Researcher: The target is a flavodoxin-like domain-containing protein from Methanobacteriaceae: MSILVAYYSRTNVTKKVAESIANQLDADIEEIVPKVKYDGKIGYMRGGKDAISEKIIDLDSLKYNPADYDLIYLGTPVWAGRAATPVISYIKQNEGSFNDVKFFVTAGGSGFEGTIEQLGKYVGKAPLKTLSLTTKQVKRDEFKDELASFIE

The starting design is a 73-residue minibinder: NKLTRLIRIIARFGGEEDIEELEALLEKVPKNEAKVVRELFRLMRRLKRRDPERFRALMEEFEEELEEIEAEQ

Where does it sit?

Modeller: Binder helices 1 and 3 lie against a target helix bearing Lys41, Ile42, Met45, Lys49 and Ile52. Helix 4 meets target Tyr44 and the loops around Arg10, Ala80 and Ser110. All structures and binding changes here are computed predictions, not observations.

Researcher: Following M59K, how does binding compare with the start?

Modeller: It is predicted to be better, so this variant becomes the baseline. Neither methionine nor lysine at this helix 4 position keeps contact with the target, and binder Ile10 and Leu47 lose their packing on target Met45 and Ile52. The contacts do not explain the gain.

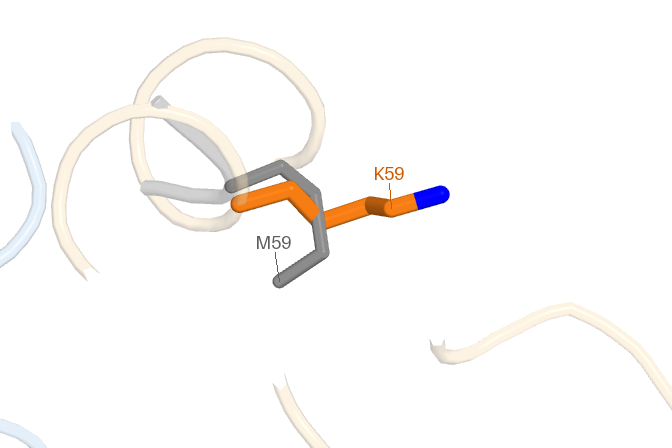
M59K, with the old side chain gray and the new one orange; target residues, otherwise blue, are too distant to appear. Only one of the repeated predictions is pictured each time, with dashes for its possible hydrogen bonds; the text counts only contacts that most of the models share.

Researcher: Is binding lost with A57I?

Modeller: No, predicted binding improves, and the mutation is kept. Ala57 in helix 4 only grazes target Ser110, whereas isoleucine rests against Ser110 and Gly111. The larger side chain probably fills space beside that loop.

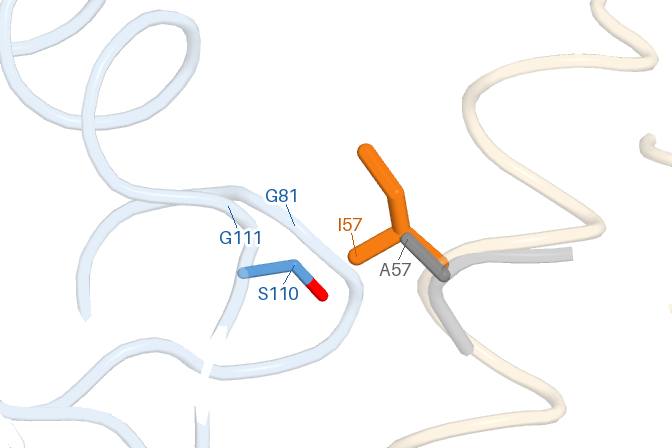
A57I beside target Gly81, Ser110 and Gly111.

Researcher: Is L40H likely to reinforce the interaction?

Modeller: No, it is predicted to undermine it badly, so the baseline stays. Like leucine, histidine in helix 3 meets target Met45, Gly48 and Lys49, but binder Ile7 loses target Met45 and binder Leu58 loses target Ile52. A polar, rigid ring may fit this largely nonpolar surface poorly.

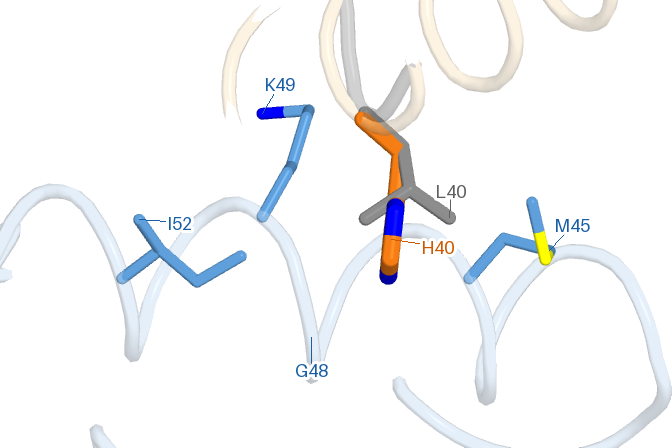
L40H beside target Met45, Gly48, Lys49 and Ile52.

Researcher: After I7M, does the binder attach better?

Modeller: No, about as before in the predictions, and Ile7 stays. In helix 1, methionine retains target Lys41 and Met45 and adds Tyr44. Elsewhere, binder Val36 reaches target Met45, and binder Glu39 forms a salt bridge with target Lys49. Extra contacts need not bring an improvement.

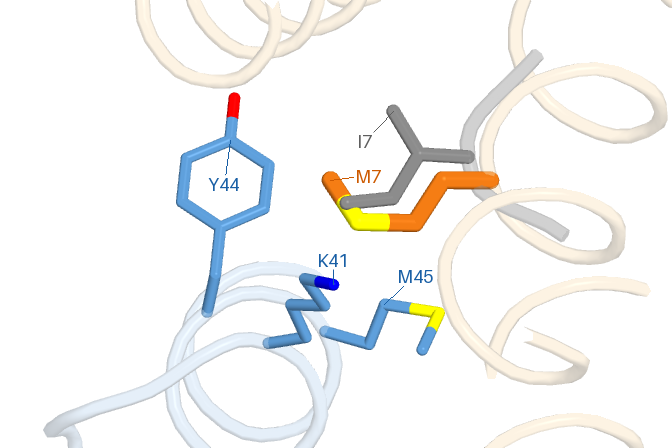
I7M beside target Lys41, Tyr44 and Met45.

Researcher: If the F62D variant were built, would it beat the baseline?

Modeller: Probably not; it is expected to fall far short and is dropped. Phe62 in helix 4 lies against target Tyr44 and Met45 in the baseline. With aspartate, the binder cannot be placed reliably, plausibly because burying a charge against those side chains is costly.

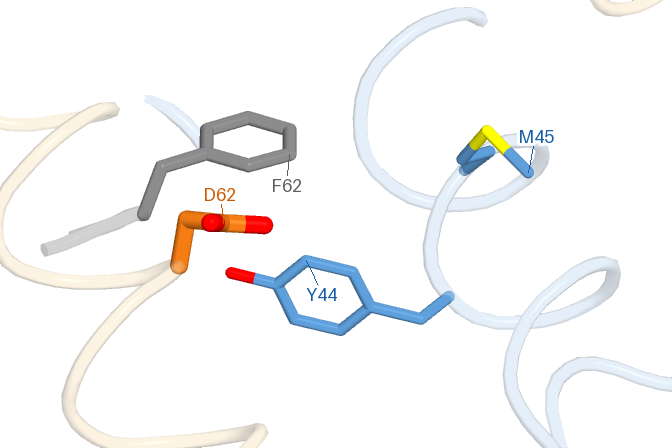
F62D with target Tyr44 and Met45.

Researcher: Would R54F, E65D and E68Q together make it bind any differently?

Modeller: Yes, far more weakly by prediction, so none is kept. In the baseline's helix 4, Arg54 hydrogen-bonds to the target backbone at Ala51 and Ala80, Glu65 pairs with target Arg10, and Glu68 brushes target Lys139. The variant has no dependable docked structure. Phenylalanine cannot make arginine's side-chain hydrogen bonds, but its share of the loss is unknown.

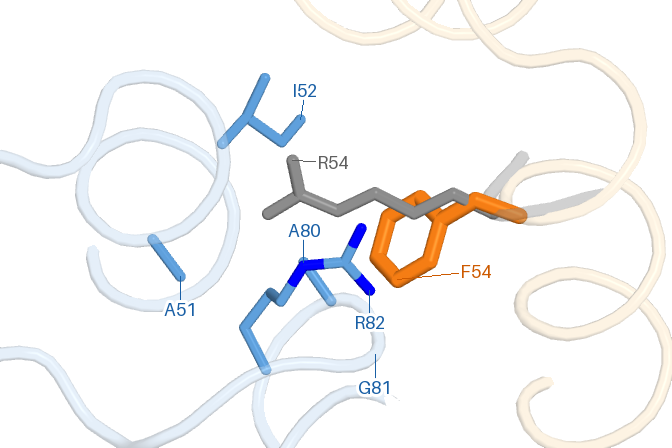
R54F, overlaid on the earlier design's pose, with target Ala51, Ile52, Ala80, Gly81 and Arg82.

Researcher: Following E60L, E61T and E64K, how does binding compare?

Modeller: It is modelled as far worse, and the baseline stands. In helix 4, Thr61 lacks glutamate's packing on target Trp79 and Ala80 and its hydrogen bonds to the Ala80 and Gly81 backbone. The bond to target Ser110 passes from binder position 60 to Lys64, and other contacts shift. Threonine may be too short to reach the loop, though the mutations are not separated.

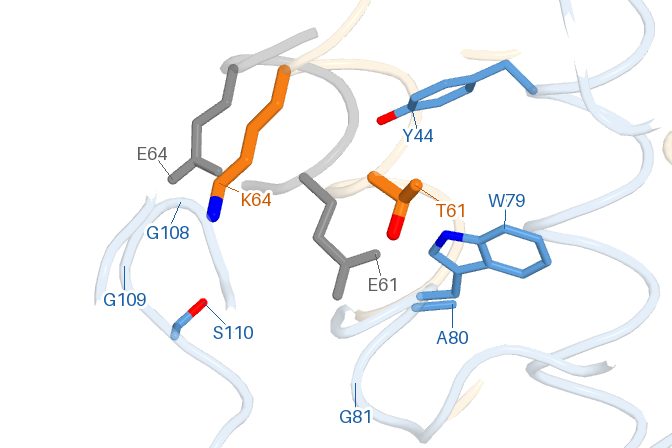
E61T and E64K with target Tyr44, Trp79, Ala80, Gly81 and Gly108 to Ser110.

Researcher: Is binding lost with N1I, E33Y and E68D?

Modeller: Yes, predicted binding declines sharply, and the variant is discarded. At the binder's N-terminal end, positions 1 and 4 both lose hydrogen bonds to target Lys41. Tyr33 in helix 3 still meets target Ile42, Asp68 loses a faint contact, and binder Phe62 leaves target Met45. Losing the polar partners of Lys41 may contribute.

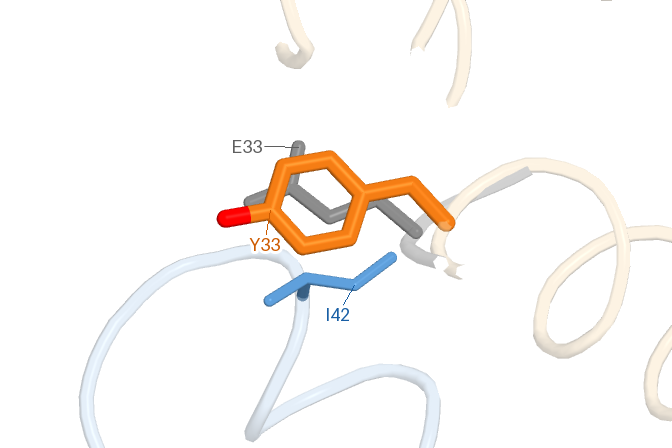
E33Y beside target Ile42.

Researcher: Are N1D, I10L and F62I likely to reinforce the interaction?

Modeller: Yes, it is predicted to strengthen, and all three join the baseline. Asp1 turns the hydrogen bond with target Lys41 into a salt bridge. Leu10 in helix 1 keeps target Met45. Ile62 gives up Met45 but stays against target Tyr44, now also bonding to it through its own backbone, while binder Val36 gains Met45. Charge pairing and repacking could both help; no single mutation can take the credit.

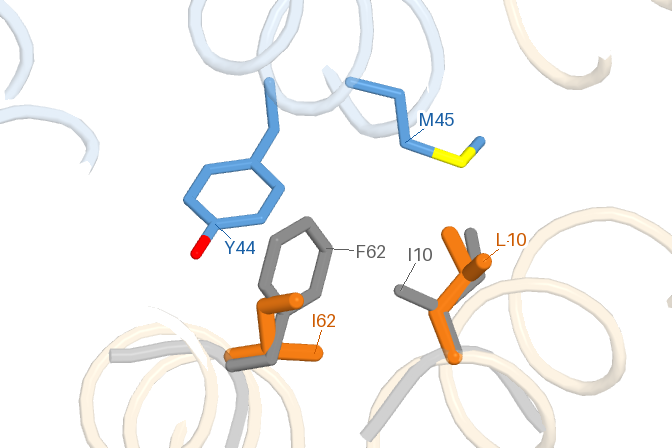
F62I and I10L beside target Tyr44 and Met45.

Researcher: After E60D, does the binder attach better?

Modeller: No, computed binding is about as before, and Glu60 remains. The shorter aspartate loses the hydrogen bond to target Ser110, suggesting that this bond contributes little.

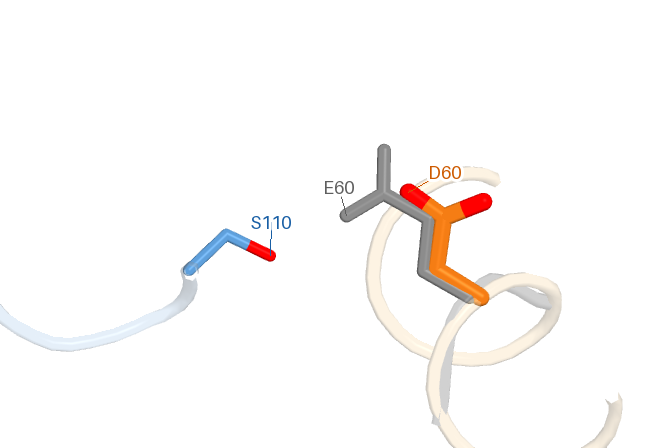
E60D with target Ser110.

Researcher: Would an E60S variant beat the baseline?

Modeller: Probably not; they are predicted to be even, so nothing changes. Serine only skims target Ser110, and binder Leu3 slips off target Ile42. Neither length nor negative charge seems essential at position 60.

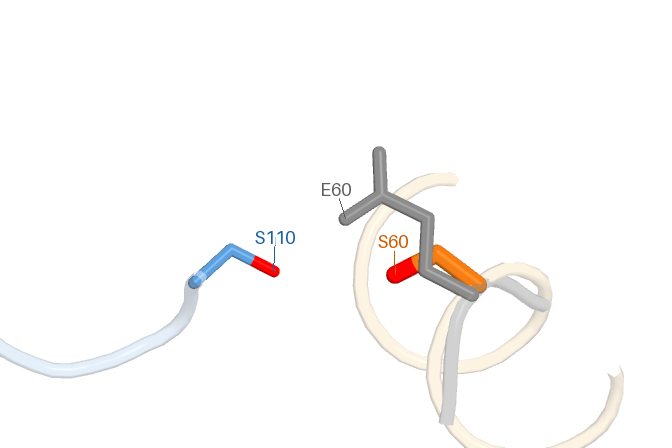
E60S with target Ser110.

Researcher: Would D1N, I57A and I62F leave it binding any differently?

Modeller: Yes, more weakly in the predictions, so these reversions are rejected. Asn1 loses the salt bridge to target Lys41, and Ala57 only brushes the target's Ser110 loop. Phe62 keeps both the packing and the backbone bond to target Tyr44, so that bond does not require isoleucine. The decline fits the earlier gain from A57I alone, though the other mutations may contribute.

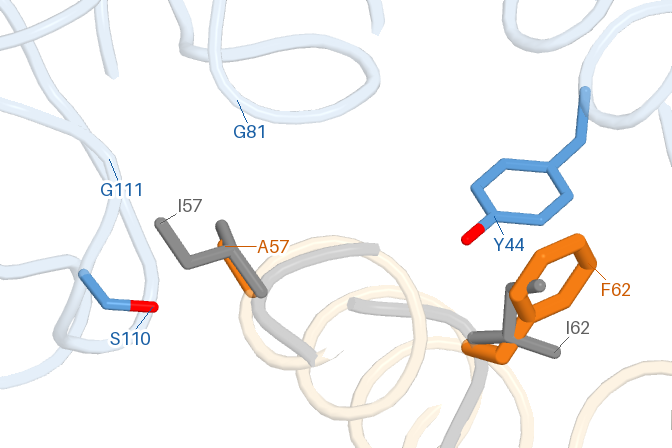
I57A and I62F with target Tyr44, Gly81, Ser110 and Gly111.

Researcher: Following L47V, E68K and Q73M, how does binding compare?

Modeller: It is modelled as comparable, and the baseline holds. Valine in helix 3 preserves leucine's contact with target Ile52. Lys68 approaches the similarly charged target Arg10, terminal Met73 loses a glancing contact with target Lys41, and binder Arg54 loses its bond to target Ala51. These changes appear minor or offset one another.

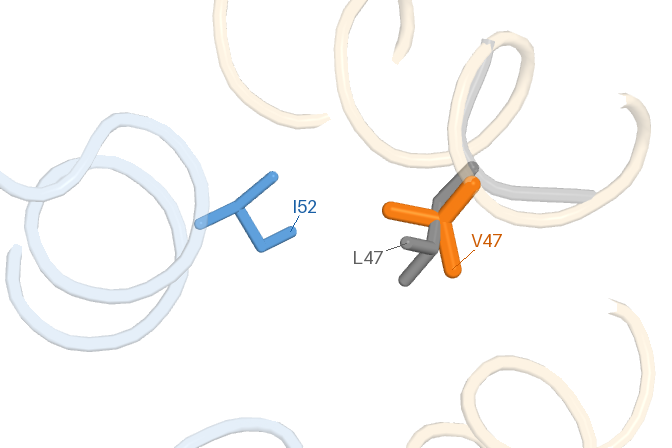
L47V beside target Ile52.

Researcher: Is binding lost with L43D?

Modeller: No, it is predicted to be preserved, though Leu43 stays. This helix 3 leucine touches target Lys49 and Ile52, while aspartate retains only Ile52. The position may be exposed enough to keep a charge hydrated.

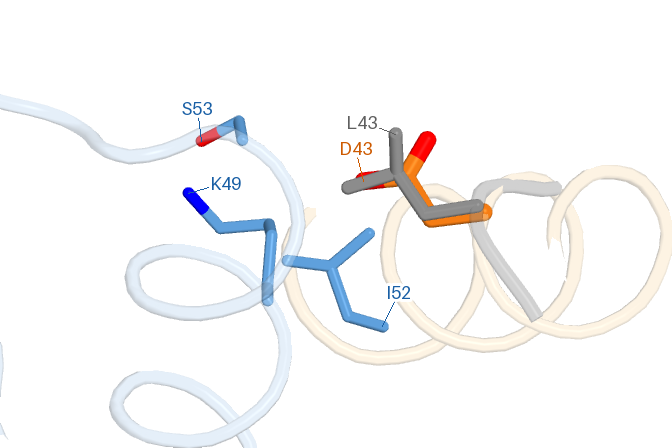
L43D with target Lys49, Ile52 and Ser53.

Researcher: Is E65Y likely to reinforce the interaction?

Modeller: No, it is expected to leave it much as it is, and is not adopted. Tyrosine still lies against target Tyr44 but forfeits the salt bridge to target Arg10. Either that bridge is worth little or the ring compensates.

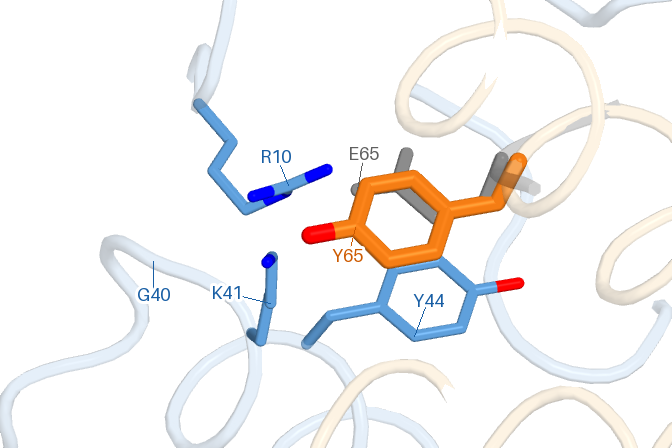
E65Y with target Arg10, Gly40, Lys41 and Tyr44.

Researcher: After L58A, E60D and E65K, does the binder attach better?

Modeller: No, predicted binding is about the same, and the baseline remains. In helix 4, Ala58 still touches target Ala80 and Lys65 still touches target Tyr44, but the bonds to target Ser110 and Arg10 disappear. Tolerance of a reversed charge suggests again that the Arg10 bridge is dispensable.

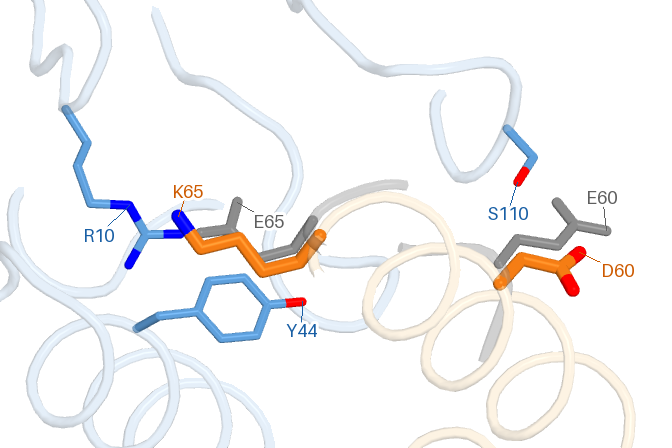
E65K and E60D with target Arg10, Tyr44 and Ser110.

Researcher: If built, would a variant with I7P, E39D and E61Q beat the baseline?

Modeller: Probably not; it is predicted to fall far short and is set aside. Pro7 keeps target Met45 but loses Lys41, as do binder Asp1 and Thr4, perhaps because proline distorts helix 1. Asp39 still meets target Lys49. Gln61 loses packing on target Trp79 and Ala80 and bonds to the backbone of Val78 in place of Gly81. Either disturbance could matter.

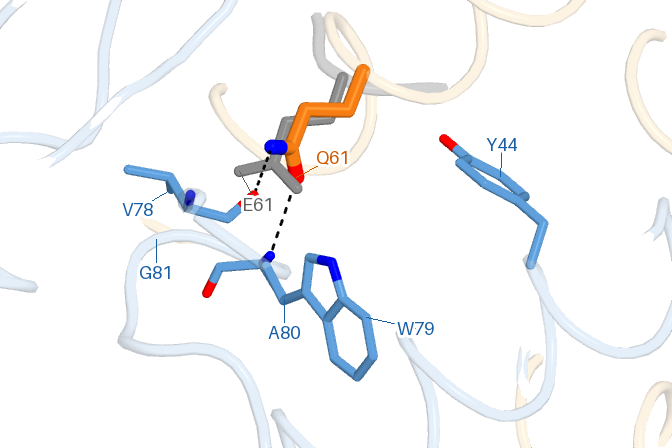
E61Q with target Tyr44, Val78, Trp79, Ala80 and Gly81.

Researcher: Which design is best overall?

Modeller: The one carrying N1D, I10L, A57I, M59K and F62I. It is predicted to bind far better than the start, with a confidently modelled interface. Its sequence is: DKLTRLIRILARFGGEEDIEELEALLEKVPKNEAKVVRELFRLMRRLKRRDPERFRILKEEIEEELEEIEAEQ

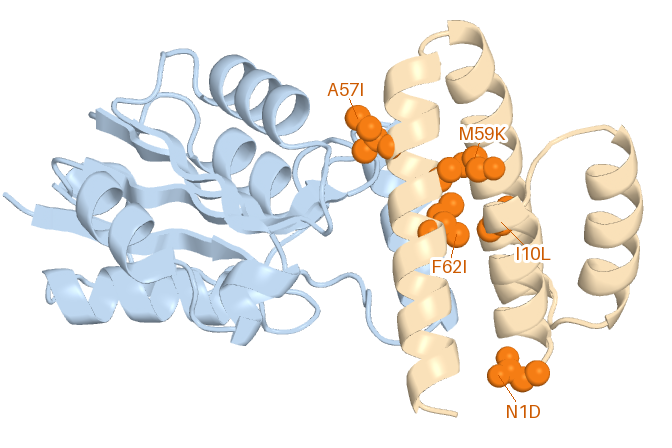
The final complex, with the target pale blue, the binder pale orange and side chains that differ from the start as orange spheres.

Researcher: What does this target want from a binder?

Modeller: The predictions favor nonpolar side chains against target Tyr44 and Met45: leucine at binder position 40, isoleucine or phenylalanine at 62, and isoleucine or methionine at 7. They also favor isoleucine over alanine at 57, against the target's Ser110 loop, and lysine at 59, for unexplained reasons.

On the less direct evidence of combined mutations, they favor binder Asp1 and Thr4 beside target Lys41, and the long, hydrogen-bonding Arg54 and Glu61 reaching the target backbone around Ala80.

Binder positions 43, 60 and 65 tolerate the single mutations tried. The clearest things to avoid are histidine at 40 and aspartate at 62, with proline in helix 1 also suspect.